# Side-chain requirements for a minibinder against an Actinomadura peptidase M15A domain protein

The target is the peptidase M15A C-terminal domain-containing protein of Actinomadura sp. WMMB 499, possibly a single domain of it, with the sequence: MRLEHEFVTNVLRSRDIEWRSTGNCSDREKPTCTSFSGLRWTTLEGLLRFADESGCRIVVTGGTERGHAPGPHSHYNGYKIDIAPNRCVDGEIEGYDREGVRGDGAKLYRSPQGGLYARESDHWDITYT

The starting design is a minibinder of 63 residues: MKKFSELSDEEQDEFIRLLQRIGDHAEKNEDSELLAIVSADVLVPNLEGLQEIWEKIKKEEEQ

Co-folded model of the target and the binder:
């Protein structure tokens, strides 16, 4: 059930979904890279469904690379993906059911499909389980 | 239409493996039409359809 980086990037490209890294790299073991190696199928499915339903321009800024919070439903374990905020993305997510505020102050929204969207300082942190 | 979660563990593994192989083939051959099929199957799995596509790819490579 784990995906390969190259496959994920091919699918993203076919749908005009961009991905970027601070370090311009894809090494999963480096926190400045963006990697999709080890991404869960459900996480990819959730991202693609959001893209289709919202029609928004999407830029992925975080995947399975190291440097994120640990835990069972972590980025590294393939449960989370980060996307850049923009007016379209923000408007779509802010219309979902508000589910309170995380301990660090991030506002939480729940999509009809069960995705959990956390607004962090410079991105949306999206969890699919 | 079956959701991915409704496939058996063995079917899920085969589906992912095939989808990735076909996707790699499509990308290498600049076959945008086939890559679109691969991308659509992420949301609407069709394991039997992918098996048929892969058999055709294998036959073409034997020639």
């Amino acid at each position: 059930m784990r995906l390969e980086h190259e496959f994920v990037t091919n699918v993203l490209r076919s749908r005009d979904i961009e991905w970027r890294s601070t370090g311009n790299c894809s090494d999963r073991e480096k926190p400045t890279c963006t990697s999709f190696s080890g991404l869960r199928w459900t996480t990819l499915e959730g991202l693609l469904r959001f893209a289709d339903e919202s029609g928004c321009r999407i830029v992925v800024t975080g995947g399975t690379e190291r440097g994120h919070a640990p835990g069972p439903h972590s980025h590294y374990n393939g449960y989370k993906i980060d996307i850049a905020p923009n007016r379209c993305v923000d408007g779509e997510i802010e219309g979902y059911d508000r589910e309170g505020v995380r301990g660090d102050g991030a506002k939480l929204y729940r999509s009809p499909q069960g995705g959990l969207y956390a607004r962090e300082s410079d991105h949306w942190d999206i969890t699919y389980t | 239409m079956k959701k991915f979660s409704e496939l058996s563990d063995e079917e899920q593994d085969e589906f992912i493996r095939l989808l990735q192989r076909i996707g790699d083939h499509a990308e290498k051959n600049e076959d945008s039409e086939l890559l679109a099929i691969v991308s659509a199957d992420v949301l609407v799995p069709n394991l039997e359809g992918l098996q048929e596509i892969w058999e055709k790819i294998k036959k073409e490579e034997e020639q």

The site comprises the target's N-terminal loop, from Met1 to Glu4, and two helical stretches. One presents Phe7, Asn10, Val11, Arg13, Ser14 and Arg15, and the other Trp41, Leu44, Glu45, Leu48, Arg49 and Asp52. In the starting design, the binder's first helix lies against the loop and against target Phe7, Asn10 and Trp41. Its second helix runs from target Ser14 and Arg15 to the hydrophobic surface around Leu48.

All structures and changes in binding described here are computed predictions, and none is measured. Each candidate carries one or more swaps and is compared with the current lead, the best design up to that point, from which it is made.

## The second helix opposite target Ser14 and Arg15

The first candidate combines Phe15Glu, Leu35Val and Ala40Gly. Binder Phe15 rests on target Trp41, Leu35 lies against target Ser14, and Ala40 grazes target Arg15. Here the swaps sharply lower predicted binding, and the binder can no longer be placed reliably. Replacing an aromatic neighbour of the tryptophan with a charge is plausibly costly, and valine and glycine both favor helices less than the residues they replace, but these effects cannot be separated.

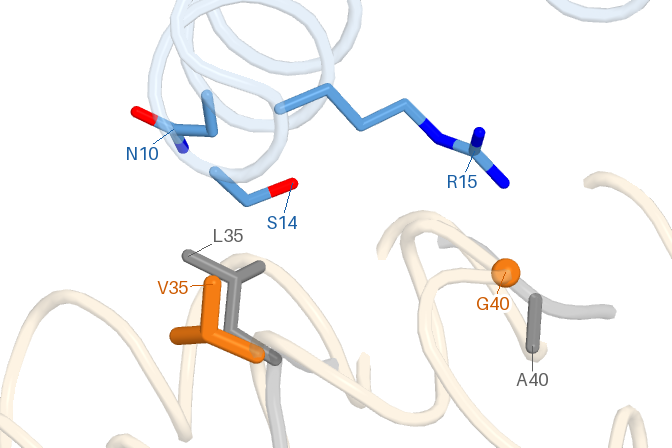
Leu35Val and Ala40Gly are laid onto the earlier design's pose near target Asn10, Ser14 and Arg15, with old side chains in gray, new ones in orange and target residues in blue. Here and below, any dashes link polar atoms that lie close in one sampled model; the text goes by what most predictions agree on, which may be fewer bonds.

Ser39Val alters a binder serine that hydrogen-bonds to target Ser14 and Arg15, with a further backbone hydrogen bond to the arginine. The prediction for this swap is much weaker binding than in the current lead. No dependable arrangement of the complex emerges. Valine has no hydroxyl, so the likely cause is the loss of side-chain hydrogen bonding at a polar part of the site.

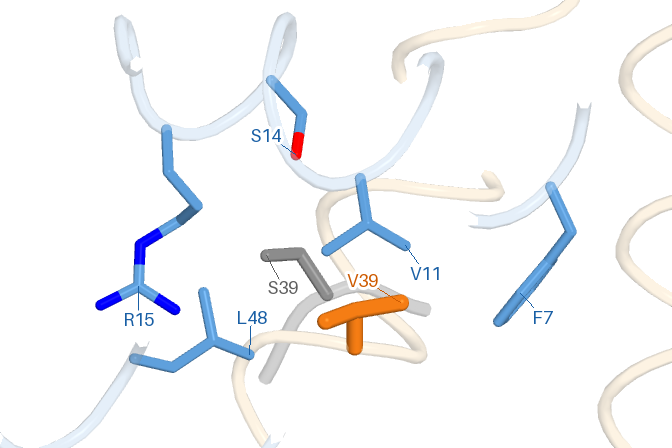
Ser39Val is shown with target Phe7, Val11, Ser14, Arg15 and Leu48.

Leu35Glu changes only the binder leucine that lies against target Ser14. Predicted binding to the target under this swap is impaired, and the starting design remains the current lead. The binder's position is too uncertain for new contacts to be read, although a carboxylate probably tolerates partial burial less well than leucine does.

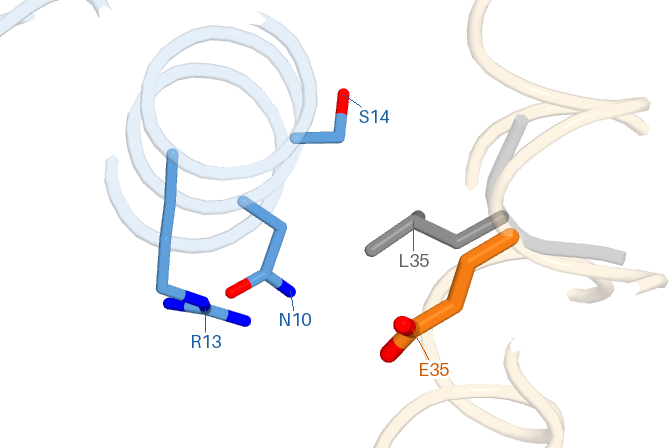
Leu35Glu is shown beside target Asn10, Arg13 and Ser14.

## The margins near target Arg13 and Trp41

Glu27Asp shortens an acidic side chain on the binder's first helix that touches target Asn10. Once it is introduced, the modelled interaction strengthens, and this candidate becomes the current lead. Asp27 keeps the contact with Asn10 and adds a salt bridge to target Arg13. Since the charge is unchanged, the gain probably comes from geometry, with the shorter side chain holding its carboxylate where the arginine can meet it.

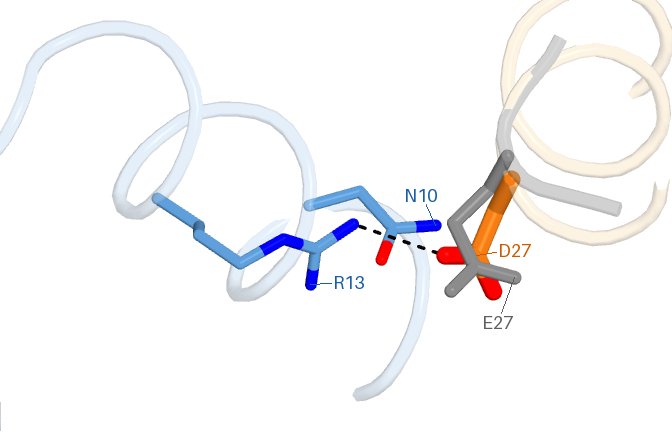
Glu27Asp is shown with target Asn10 and Arg13.

The next candidate carries Phe4Ile, Ala36Lys and Asp41Leu. Phe4, in a binder loop, sits against target Trp41, while Ala36 and Asp41 on the second helix have no stable contact with the target. According to the structural model, the combination increases binding, and all three swaps pass into the current lead. Binder Ile4 still meets the tryptophan, Leu41 now brushes it, and Lys36 finds no partner. A less charged, more hydrophobic setting for the indole ring may help, though no single swap can be credited.

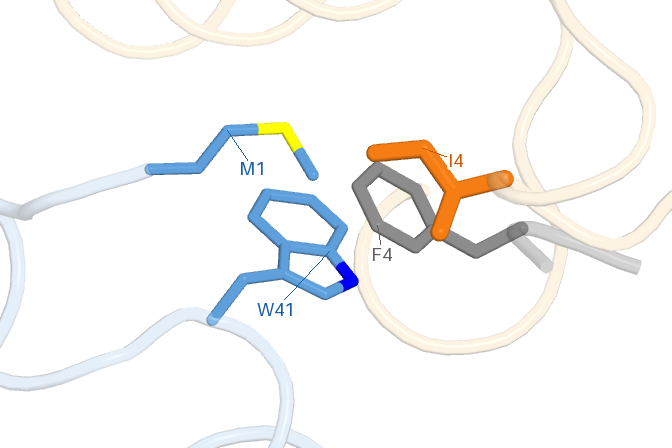
Phe4Ile is shown near target Met1 and Trp41.

Ile4Phe and Val44Ala follow, restoring the aromatic residue where isoleucine touches target Trp41 and trimming a binder loop valine that has no lasting target contact. Here the pair raises predicted binding, and both swaps are kept. Phe4 lies against the tryptophan as before, and Ala44 stays clear of the target, so the contacts do not explain the gain. The result does show that the advance over the starting design does not require Ile4.

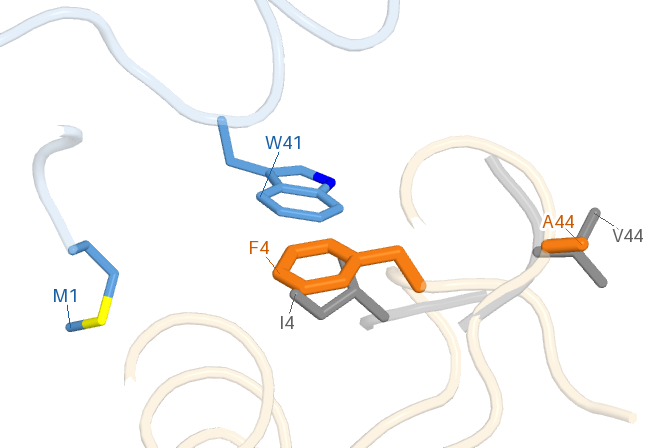
Ile4Phe and Val44Ala are shown with target Met1 and Trp41.

## The first helix along the target's N-terminal segment

Gly23Ser and Asp24Ala change adjacent binder residues. Gly23 only skims target Phe7 and Asn10, and Asp24 holds its negative charge close to that of target Glu4. The predicted verdict is improved binding, making this candidate the current lead. Ser23 fits against Phe7 and hydrogen-bonds to Asn10, which Ala24 lightly touches. Binder Gln20 also gains packing against target Glu4, while Val38 loosens its contact with target Phe7. Filling the space beside the glycine and relieving charge repulsion are both reasonable explanations, and either or both may apply.

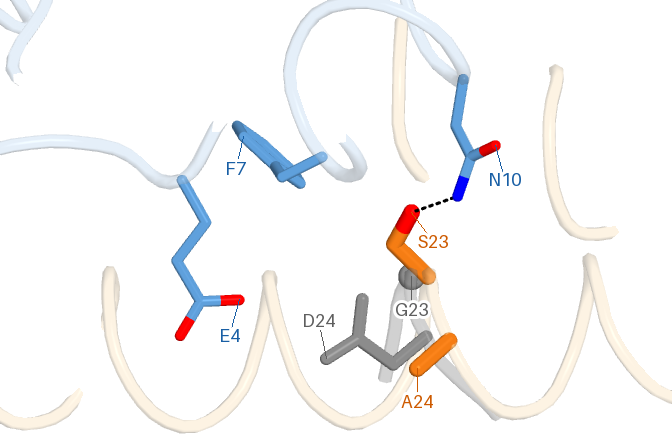
Gly23Ser and Asp24Ala are shown opposite target Glu4, Phe7 and Asn10.

Another candidate joins Phe4Tyr, Asp13Gln and Gln20Met. Binder Phe4 contacts target Trp41, Asp13 contacts target Met1, and Gln20 lies across target Leu3, Glu4 and Phe7 while hydrogen-bonding to the Glu4 backbone. Computed binding under these swaps is severely impaired, and none is kept. Each new side chain retains its predecessor's packing partners, but methionine cannot supply the amide's hydrogen bond. That loss is the most visible explanation, although the other two swaps may contribute.

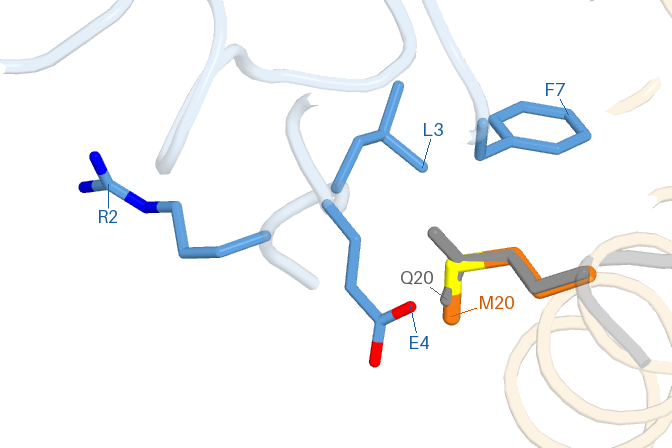
Gln20Met is shown with target Arg2, Leu3, Glu4 and Phe7.

## The second helix around target Leu48

Val42Thr places a hydroxyl at a binder position that nestles among target Trp41, Leu44 and Leu48. Once this swap is made, the predicted interaction weakens, so valine stays. Thr42 keeps the tryptophan contact but loses both leucines. Because threonine and valine are nearly the same shape, the result suggests that this patch needs a fully nonpolar partner.

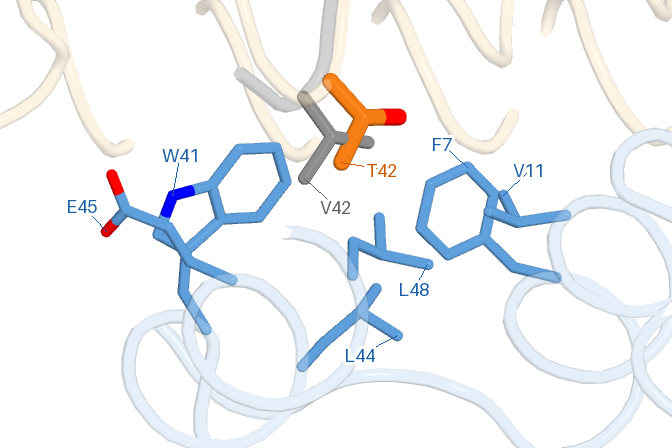
Val42Thr is shown among target residues including Trp41, Leu44 and Leu48.

Ser39Thr adds a methyl group to the binder serine that hydrogen-bonds to target Ser14 and Arg15. In the model, this leaves binding essentially unaffected, and the current lead stands. Thr39 keeps the bond to Ser14 and trades those to Arg15 for packing against target Val11 and Arg15, while binder Val38 regains target Phe7. The contrast with the similarly branched valine points to the hydroxyl as the important feature.

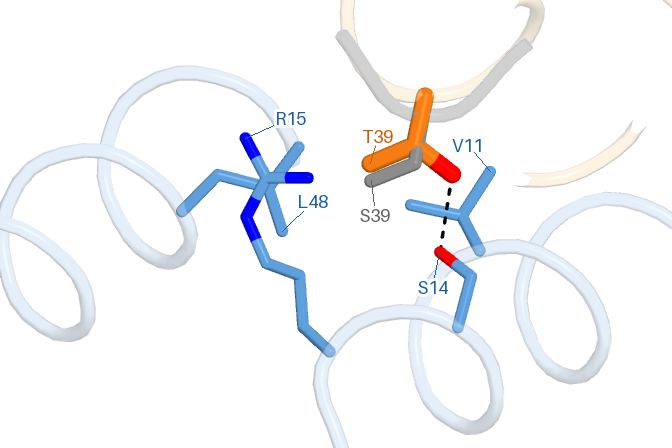
Ser39Thr is shown with target Val11, Ser14, Arg15 and Leu48.

Ile37Glu is paired with Leu43Ile. Binder Ile37 has no persistent target contact, whereas Leu43 lies against target Glu45, Leu48 and Arg49. Here the swaps keep predicted binding about steady, and they are not adopted. Glu37 remains unengaged, and Ile43 gives up Glu45 but retains the other two partners and adds a backbone hydrogen bond to Arg49. Binder Val42 picks up target Glu45 and Val38 meets target Phe7, so small losses and gains may cancel.

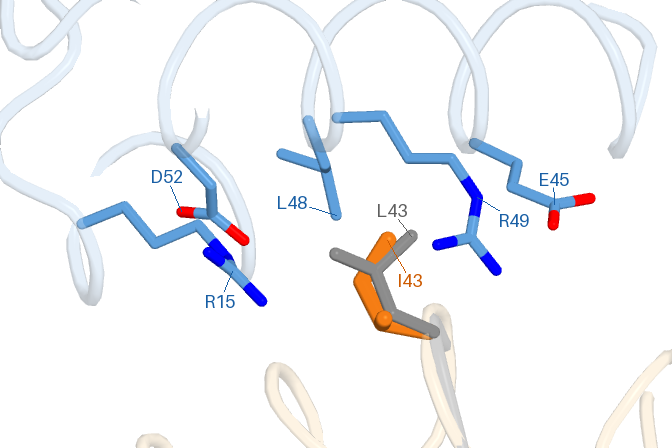
Leu43Ile is shown with target Arg15, Glu45, Leu48, Arg49 and Asp52.

## The binder's periphery and its contact helices

Ile37Glu appears again, now with Gly49Lys in the binder's third helix. Neither original residue holds a contact with the target. The predicted binding is roughly unchanged relative to the current lead, which is retained. The new side chains also lack steady partners, and their charges are presumably accommodated by solvent.

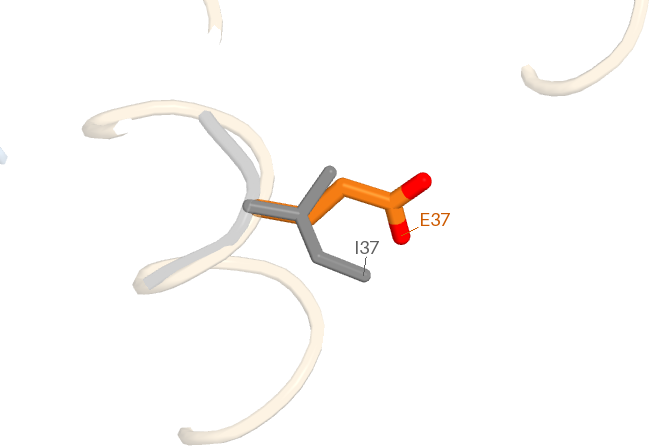
Ile37Glu is shown with no target residue close enough to be drawn.

Glu6Asp and Glu61Met alter a binder loop and the third helix, at positions with no regular target contact. Modelled binding under these swaps is more or less preserved, and neither is carried forward. Both replacements stay off the interface. Binder Val38 again settles against target Phe7, apparently with little net effect.

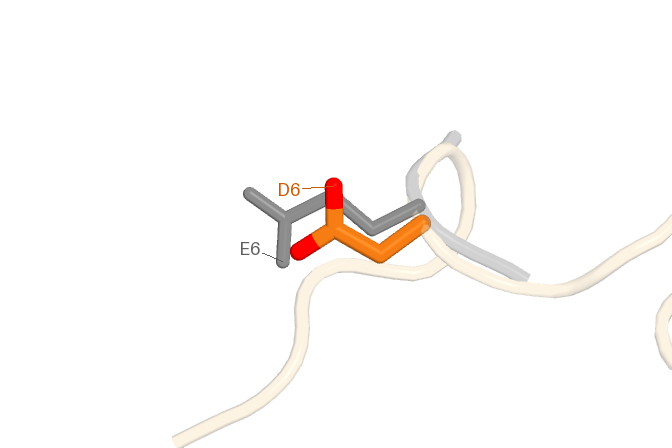
Glu6Asp is shown without target residues, none being near enough to draw.

Asp27Glu, Val38Ala and Val42Ala are then combined. Binder Asp27 touches target Asn10 and pairs with Arg13, Val38 grazes target Phe7 and Val11, and Val42 sits among target Trp41, Leu44 and Leu48. With all three introduced, the computed interaction weakens greatly, and the candidate is set aside. Glu27 hydrogen-bonds to Asn10 but loses the salt bridge, Ala38 has no steady contact, and Ala42 reaches only Trp41. Binder Leu43 also exchanges target Glu45 for Arg15. The earlier single swaps at positions 27 and 42 suggest that both losses matter, while the share of Val38Ala is unknown.

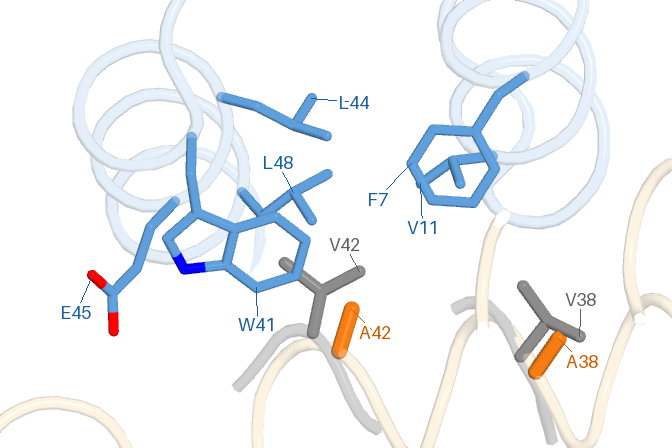
Val42Ala and Val38Ala are shown facing target residues including Phe7, Val11, Trp41, Leu44 and Leu48.

Ser39Glu and Gln51Tyr replace the binder's hydrogen-bonding partner for target Ser14 and Arg15 and a third-helix glutamine with no stable target contact. According to the structural model, they decrease binding substantially, and the current lead holds. Glu39 lies against target Val11 and Arg15 and forms a salt bridge with the latter, but it loses the serine's hydrogen bonds and approaches the negative charge of target Asp52. These costs probably outweigh the salt bridge, even with binder Val38 meeting target Phe7 and Leu43 gaining a backbone hydrogen bond to target Arg49. Tyr51 stays off the target, though an indirect effect cannot be excluded.

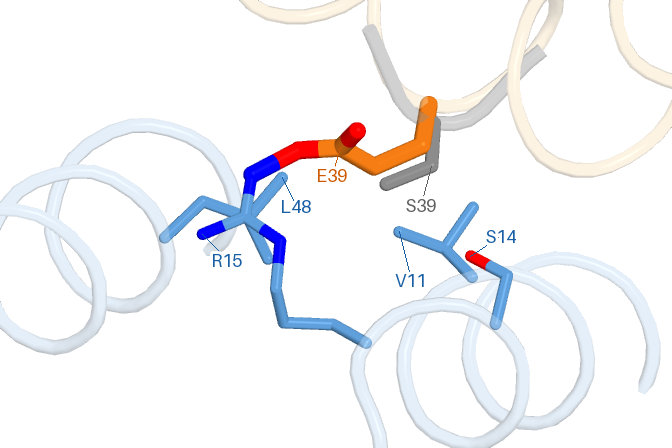
Ser39Glu is shown beside target Val11, Ser14, Arg15 and Leu48.

Leu18Ile changes a residue of the binder's first helix that makes no consistent contact with the target. Here the swap keeps expected binding about level, and leucine is retained. Ile18 likewise has no target partner, and the exchange of similar hydrophobic residues probably disturbs the binder little.

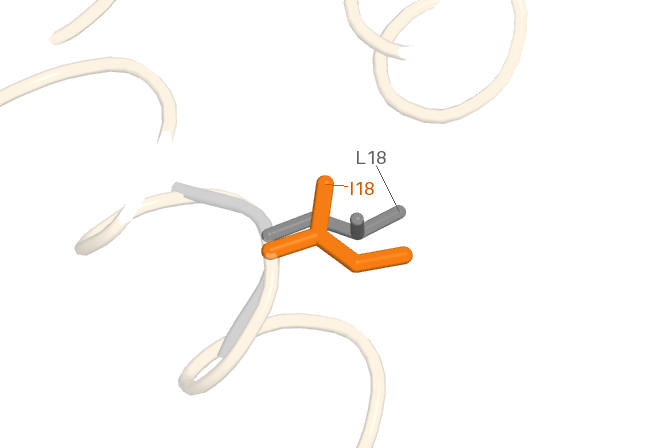
Leu18Ile is shown with no target residue within drawing distance.

Asp13Arg and Ile16Leu alter two binder residues that touch target Met1, with Ile16 also lying against target Trp41. The prediction for this pair is weakened binding relative to the current lead, so neither is kept. Leu16 retains both partners and binder Val38 regains target Phe7, but the binder's new Arg13 loses Met1. That lost contact may be responsible, although a subtly poorer fit of leucine is also possible.

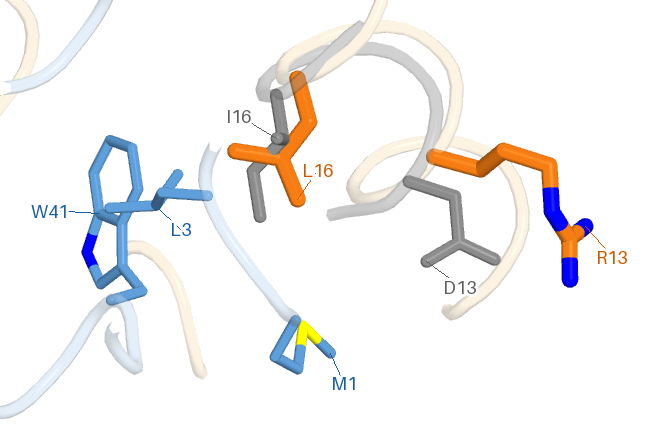
Ile16Leu and Asp13Arg are shown with target Met1, Leu3 and Trp41.

## The interface as a whole

The best design overall is the candidate that introduces Gly23Ser and Asp24Ala, which also inherits Glu27Asp, Ala36Lys, Asp41Leu and Val44Ala. Its interface is modelled with confidence, and its predicted binding is far better than that of the starting design. Its sequence is: MKKFSELSDEEQDEFIRLLQRISAHADKNEDSELLKIVSALVLAPNLEGLQEIWEKIKKEEEQ

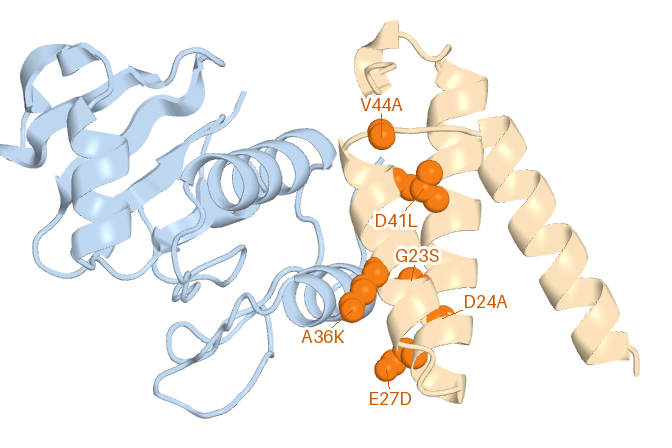
The whole final complex is shown with the target in pale blue, the binder in pale orange and the side chains that differ from the start as orange spheres.

The predictions favor a hydrophobic centre in which binder Phe4, Phe15, Ile16, Leu19 and Val42 surround target Trp41. Position 42 does best with a nonpolar side chain large enough to reach target Leu44 and Leu48, while position 43 appears to accept leucine or isoleucine against target Leu48 and Arg49.

Around this centre, they favor closely fitted polar groups: a small hydroxyl residue at binder position 39 for target Ser14, and aspartate in preference to glutamate at position 27 for target Arg13. Evidence from combined swaps, which is less direct, supports glutamine at position 20 for the target's Glu4 backbone, serine at 23 for target Asn10, and an uncharged residue at 24. Swaps confined to positions off the interface make little predicted difference. The changes to avoid are those that put glutamate in place of binder Leu35, make position 42 polar or probably too small, place an acid near target Glu4 or Asp52, or give up the side-chain hydrogen bonding at binder positions 20 and 39.